Researcher: The target is the LytR cell envelope-related transcriptional attenuator from Streptosporangiaceae.

Target sequence: MAMSSRARLVRSAILLTASLLMSGCVTTWQVDPAVLDEVRSVGKVIGEVTYDGIWEDTNDIVTTFVIDVGGKSGPDSVDRAIDLLGGRGWKALRTDLPASVTMGSPKWGNDQLVVRPFDPREVKNEPEIEKEISRKSPDPEALVVVLAWEGASED

Starting minibinder: MELDFSEYFPGLSKEEQLKYREEIIYLISRYLGYLKNISKGSEEEREEIIKEMREEFKERIKKRQ

This is the structural model for those sequences.
Amino acid sequence: MAMSSRARLVRSAILLTASLLMSGCVTTWQVDPAVLDEVRSVGKVIGEVTYDGIWEDTNDIVTTFVIDVGGKSGPDSVDRAIDLLGGRGWKALRTDLPASVTMGSPKWGNDQLVVRPFDPREVKNEPEIEKEISRKSPDPEALVVVLAWEGASED
Amino acid sequence: MELDFSEYFPGLSKEEQLKYREEIIYLISRYLGYLKNISKGSEEEREEIIKEMREEFKERIKKRQ
């Protein structure tokens, strides 16, 4: 005798339930929305992009900003951004070559900011962002990139 | 936009992924523009950028040991 409709429905329900449970096991890492507001206050936001970094059972949400801080060189612009974020309680945790700085805040737990000089290659073939840079800040040396992400608790 | 970190750093165990998560996120984010642009460019350019990213990862992990 062929398998009954009830048996097929039960098998399908089990598969759907397993899929929902697996989806509910994904750990999402992202900064507090207030952290994003603090970063936006650092200067004139030229562009903002959010990415989902997918691992097998985690989802890392990273927001990247291009901000005009009015610096005279890449290193000067990073220093200005660090000073402005320092005024908000962010402190440098480490420096990574070339001249990027990872910052943390006791207020925001494991949320971290990576501040680095703008590299024009980062927006190649992104015409919307290229147009906004030309309109809002023609000097790429005045720009910084700030990445906002939730760091691992190991630190 | 979704970036599959396992595609860019194959061969890492889950323990290694967690241990080096900070470095991996930093490197993916640093190359964000290149990877996003490379999806619109040639496969050869994409492979070269990914190779550079992996080489930098190896150097950063080596310094931590």
């Amino acid at each position: 005798m062929a398998m009954s409709s009830r048996a097929r429905l039960v098998r399908s329900a089990i598969l759907l339930t397993a899929s929902l449970l697996m989806s509910g096991c994904v750990t999402t890492w992202q900064v507090d929305p207030a952290v994003l507001d603090e970063v936006r206050s650092v200067g004139k936001v030229i562009g903002e992009v959010t990415y989902d970094g997918i691992w097998e059972d985690t989802n890392d949400i990273v927001t990247t900003f291009v901000i005009d801080v009015g610096g005279k060189s890449g290193p000067d612009s990073v220093d200005r951004a660090i000073d402005l974020l320092g005024g908000r309680g962010w402190k440098a945790l480490r420096t990574d070559l070339p001249a990027s700085v990872t910052m943390g805040s006791p207020k925001w737990g494991n949320d971290q900011l990576v501040v680095r000089p703008f590299d024009p290659r980062e927006v190649k073939n992104e015409p919307e962002i290229e147009k906004e840079i030309s309109r809002k800040s023609p000097d790429p040396e005045a720009l910084v990139v700030v990445l906002a992400w939730e760091g691992a608790s190991e630190d | 936009m979704e970036l599959d970190f396992s595609e860019y750093f194959p061969g890492l165990s889950k323990e290694e992924q967690l241990k080096y998560r900070e470095e991996i996120i930093y490197l993916i984010s640093r190359y964000l523009g290149y990877l996003k642009n490379i999806s619109k460019g040639s496969e050869e350019e994409r492979e070269e950028i990914i190779k550079e990213m992996r080489e930098e990862f190896k150097e950063r992990i080596k310094k931590r040991q």

Modeller: All structures and binding outcomes here are computational predictions, not measurements.

Researcher: What does G33->K do in the binder's first helix?

Modeller: It is expected to reduce affinity relative to the starting design, our current lead. Glycine only grazes target E122, and with lysine no reliable binding pose emerges. There may be little room for a side chain here.

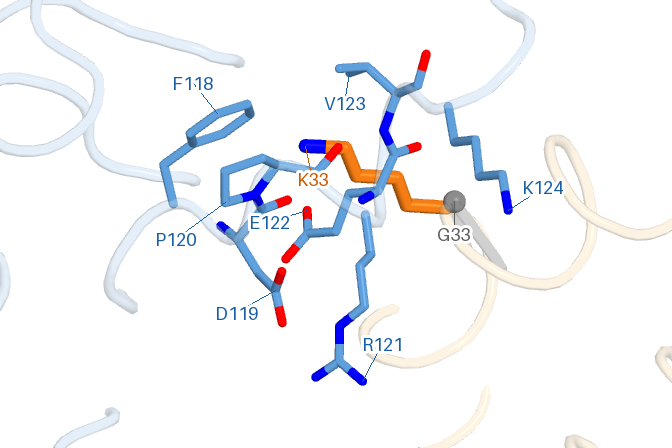
G33->K is overlaid on the lead's pose near target R121, E122 and K124, with the old side chain gray, the new one orange and target residues blue. These views use one predicted model apiece and draw its polar contacts as dashes; only those that persist from model to model count as bonds in the text.

Researcher: And R21->Y, in the same helix?

Modeller: That underperforms in silico. Arginine rests against target W29, forms a salt bridge with D60 and hydrogen-bonds to the E150 backbone. The variant cannot be placed confidently, perhaps because tyrosine lacks the charge to pair with D60.

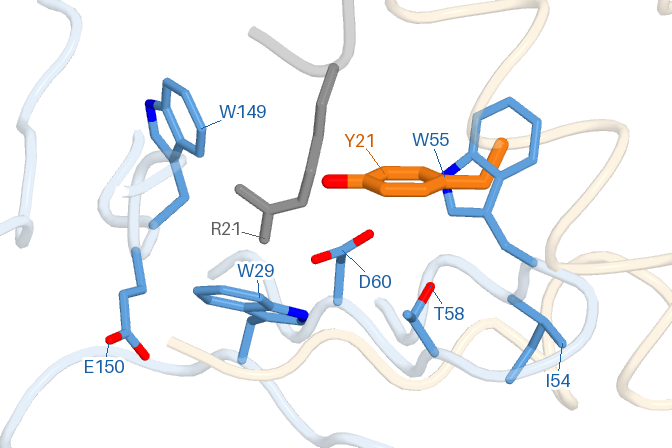
R21->Y is overlaid on the lead's pose near target W29, D60 and E150.

Researcher: What about K14->Q, earlier in that helix?

Modeller: The variant is expected to be a weaker binder. Lysine makes a salt bridge with D57 in a target loop, which neutral glutamine cannot reproduce. That may explain the loss, though the new pose is uncertain.

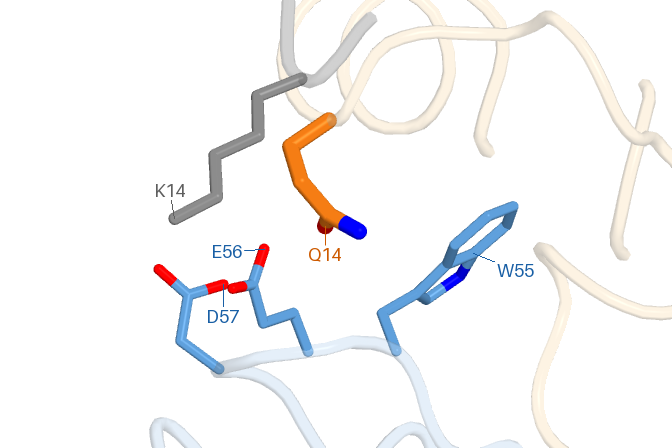
K14->Q is overlaid on the lead's pose beside target W55, E56 and D57.

Researcher: How does G33->S fare?

Modeller: It underperforms the current lead in silico and has no dependable pose. Even a small side chain seems unwelcome where the helix passes target E122.

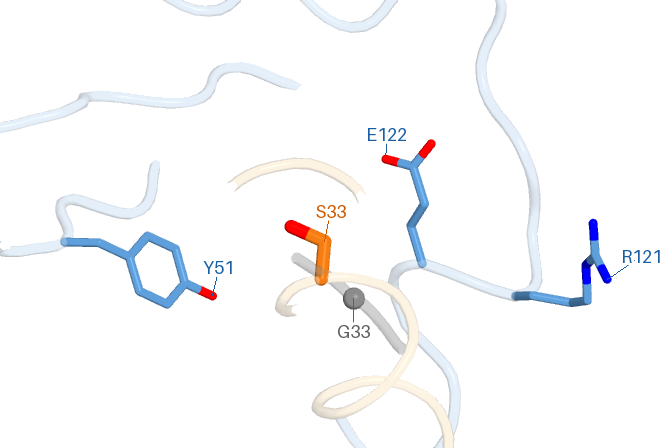
G33->S is overlaid on the lead's pose near target Y51, R121 and E122.

Researcher: And R21->S?

Modeller: Reduced affinity is expected, with the binding geometry unresolved. Serine has neither arginine's reach nor its charge. Since both a large and a small neutral replacement lose ground, the salt bridge to target D60 probably matters.

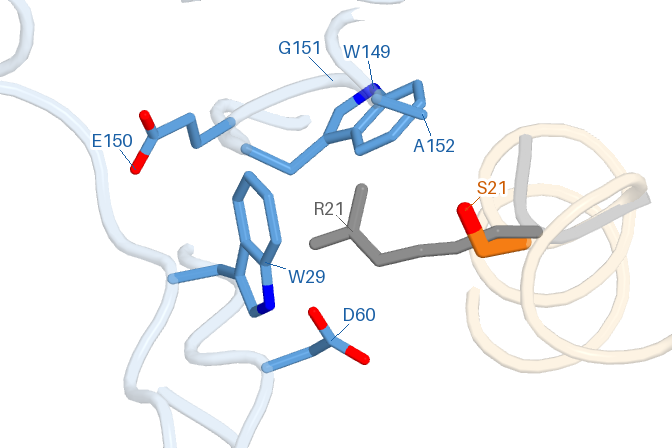
R21->S is overlaid on the lead's pose near target W29, D60 and E150.

Researcher: What happens with S29->T + G33->Q, both in the first helix?

Modeller: The pair is expected to weaken binding. Binder S29 lies against target L147 and has a backbone hydrogen bond with R116, while G33 skims target E122. Both mutations add bulk, but no trustworthy pose results, and this round cannot separate their effects.

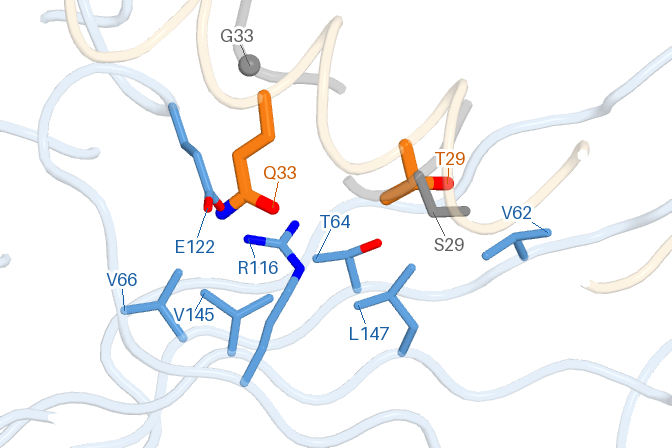
S29->T + G33->Q is overlaid on the lead's pose near target R116, E122 and L147.

Researcher: And G33->Q alone?

Modeller: It also underperforms in silico, without a clear pose, so it could account for the pair's result. Lysine, serine and glutamine all trail glycine, suggesting a tight approach to target E122. The effect of S29->T remains unknown.

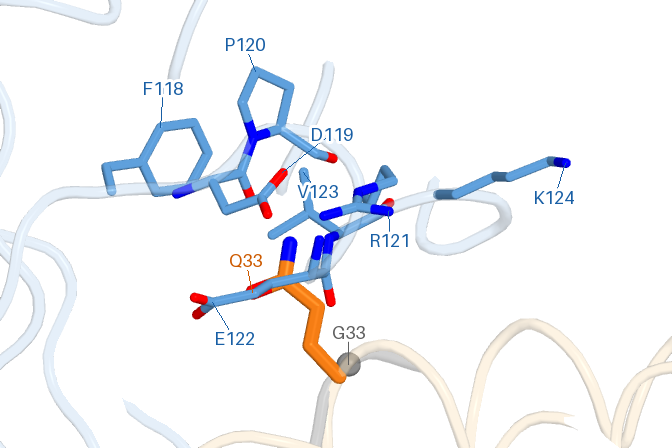
G33->Q is overlaid on the lead's pose near target R121, E122 and K124.

Researcher: What does R30->M do, a helical turn away?

Modeller: It is expected to reduce affinity, so the starting design remains the current lead. Binder R30 lies against target R116, whereas methionine's contacts cannot be assigned reliably. A nonpolar side chain may suit these charged surroundings poorly.

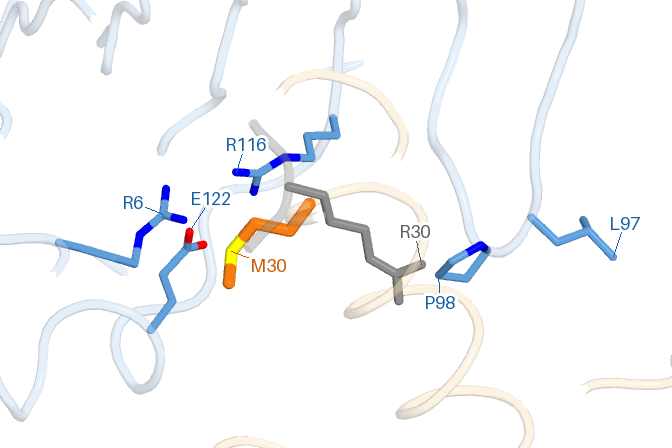
R30->M is shown with target R116 and E122.

Researcher: How about L3->I, in the binder's strand?

Modeller: This is expected to enhance affinity greatly, and the variant becomes the current lead. Both residues touch target Y51 and form backbone hydrogen bonds with D52 and I54. Elsewhere, binder I25 gains contact with target L147. Those contacts hardly explain so large a gain. Possibly isoleucine, whose beta-branched shape favors strands, steadies the pairing with the target's strand.

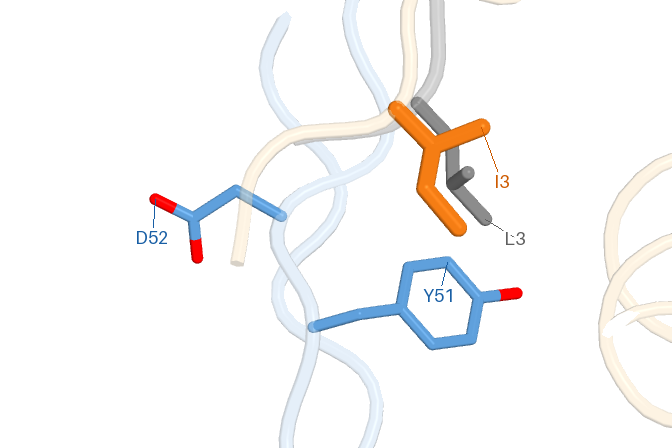
L3->I is shown beside target Y51 and D52.

Researcher: And I3->M on that lead?

Modeller: A far weaker binder is expected, so isoleucine stays. The strand pairing with target D52 and I54 gives way to an uncertain pose. Methionine is flexible and unbranched, and may hold the strand less firmly.

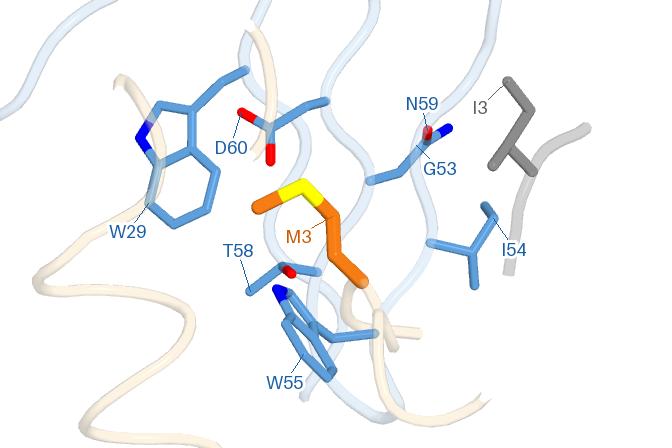
I3->M is overlaid on the lead's pose near target G53, I54 and W55.

Researcher: What comes of R30->K + Y34->D, in the first helix?

Modeller: Together they outperform the current lead in silico, and both carry forward. Binder Y34 has no persistent target contact, but D34 forms a salt bridge with target K124 and a hydrogen bond with N125. K30 only brushes target R116 and E122, loosening arginine's contact with R116, while binder E22 gains packing against target T102. The aspartate's pairing with the target loop plausibly drives the gain, but neither mutation is tested alone.

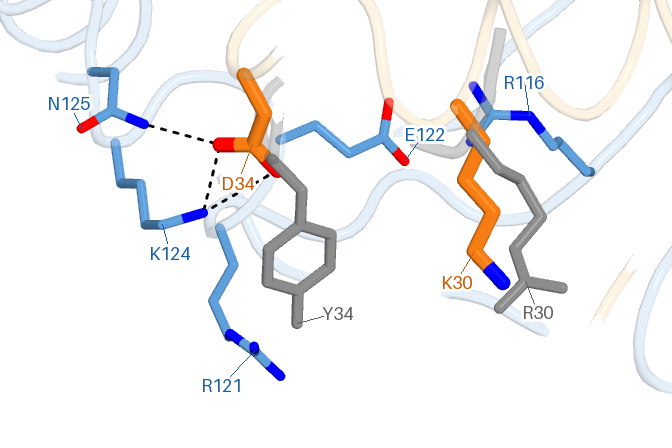
R30->K + Y34->D is shown with target R116, E122, K124 and N125.

Researcher: What about F5->Y, in the loop after the binder's strand?

Modeller: Predicted affinity is essentially unchanged, and the current lead keeps phenylalanine. Both rings contact target Y51, G53, I54 and W55. Tyrosine adds hydrogen bonds to Y51 and D60, and binder Y26 meets target S100, but binder I25 loses its backbone hydrogen bond to Y51. These changes may cancel out.

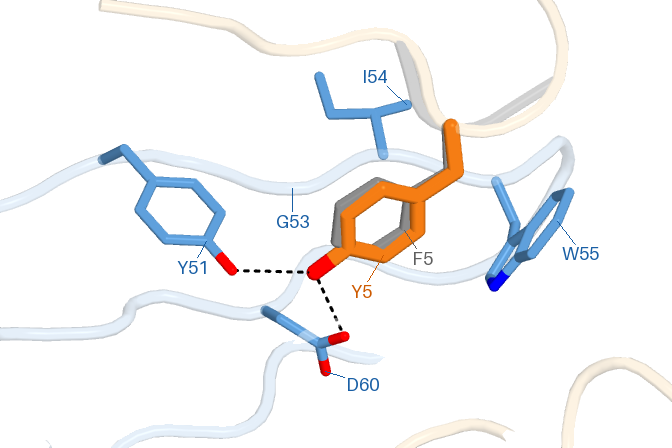
F5->Y is shown with target Y51, W55 and D60.

Researcher: And E22->N, in the first helix?

Modeller: It is expected to reduce affinity sharply and is dropped. Glutamate forms a salt bridge with target R94, hydrogen-bonds to T102 and leans on W149. The shorter, neutral asparagine keeps touching W149 but hydrogen-bonds to it and Q112 instead. Binder F5, L12 and R21 also lose packing against target I54, W55 and W149, respectively. The new hydrogen bonds apparently cannot replace the charge pair.

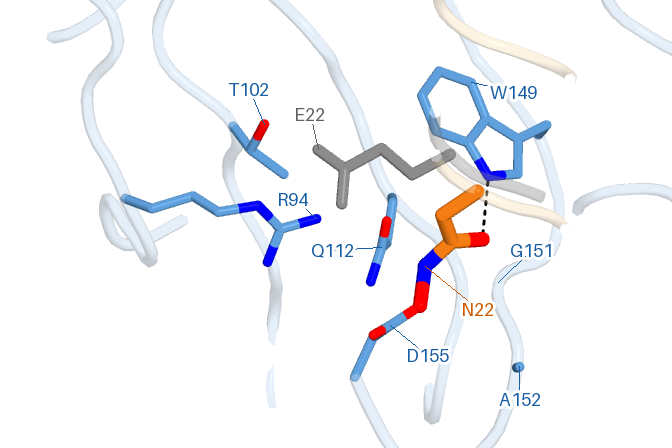
E22->N is shown with target R94, T102, Q112 and W149.

Researcher: How does F5->K compare?

Modeller: It is expected to be a stronger binder and becomes the current lead. Lysine keeps the packing against target G53, I54 and W55 and the backbone pairing with I54, adding a hydrogen bond to the G53 backbone and a salt bridge with D60. Binder positions 3 and 5 both lose contact with target Y51, while binder Y26 gains target S100. A charged tip probably suits acidic D60 better than tyrosine's hydroxyl does, with lysine's carbon chain still supplying packing.

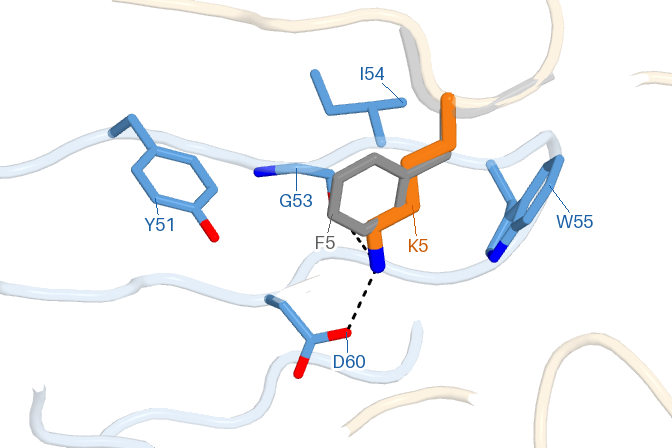
F5->K is shown with target G53, I54, W55 and D60.

Researcher: What does Q17->V do in the first helix?

Modeller: It performs about equally in silico, so glutamine stays. Either residue rests on target W55, although binder L12 loses its own W55 contact in the variant. Glutamine's amide seems dispensable here.

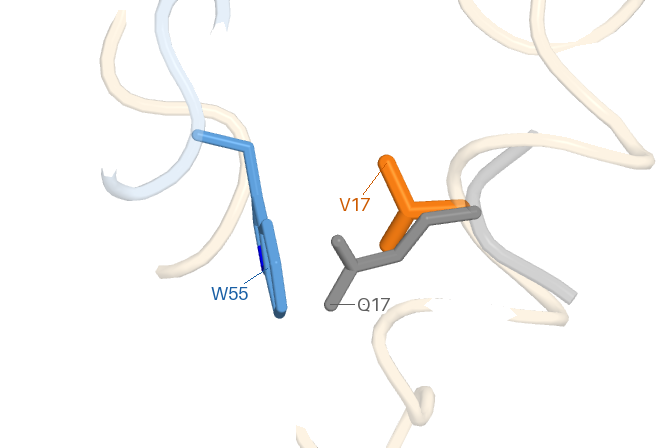
Q17->V is shown beside target W55.

Researcher: And I25->Y, further along that helix?

Modeller: It underperforms by a wide margin in silico and is not kept. Isoleucine nestles against target D60, V62, L147 and W149. Tyrosine hydrogen-bonds to D60 and packs against Y51, but leaves L147 and W149. Despite new contacts at binder I3, Q17 and Y26, binder L18 and R21 lose target W29, and S29 loses its hydrogen bond to target T64. The larger ring probably shifts the helix on the target's sheet.

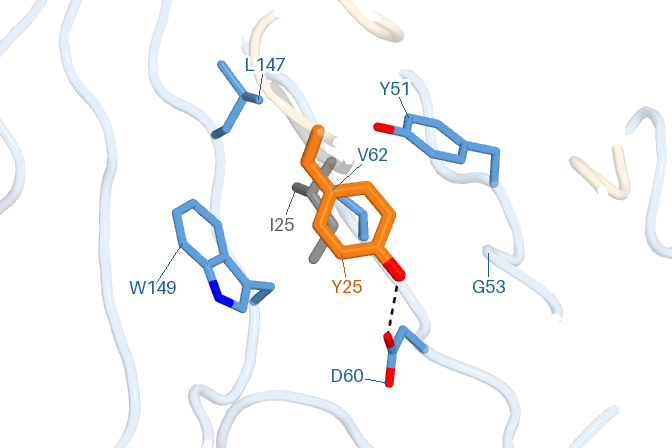
I25->Y is shown with target Y51, D60, V62, L147 and W149.

Researcher: Which design ranks highest overall?

Modeller: The one carrying L3->I + F5->K + R30->K + Y34->D. It is expected to be a far stronger binder than the start, and its interface is confidently predicted.

Its sequence is: MEIDKSEYFPGLSKEEQLKYREEIIYLISKYLGDLKNISKGSEEEREEIIKEMREEFKERIKKRQ

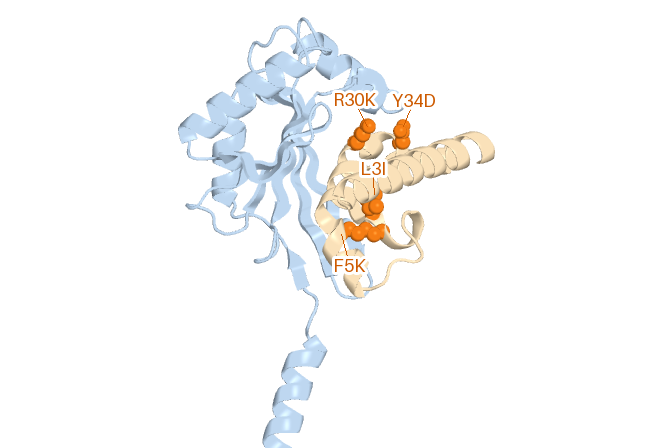
The final complex shows the target in pale blue and the binder in pale orange, with side chains that differ from the start as orange spheres.

Researcher: What does this target want from a binder?

Modeller: The predictions favor a binder strand paired with target D52 and I54, with isoleucine at position 3 over leucine or methionine. They also favor complementary charges: binder K5 and R21 at target D60, K14 at target D57, and E22 at target R94. Binder D34, favored alongside K30, extends that pattern to target K124.

Along the binder's helix, they favor hydrophobic isoleucine at position 25 against target V62, L147 and W149, and glycine at position 33. They argue against neutralizing binder positions 14, 21 or 22, placing methionine at 30, putting a bulky ring at 25, or adding a side chain at 33.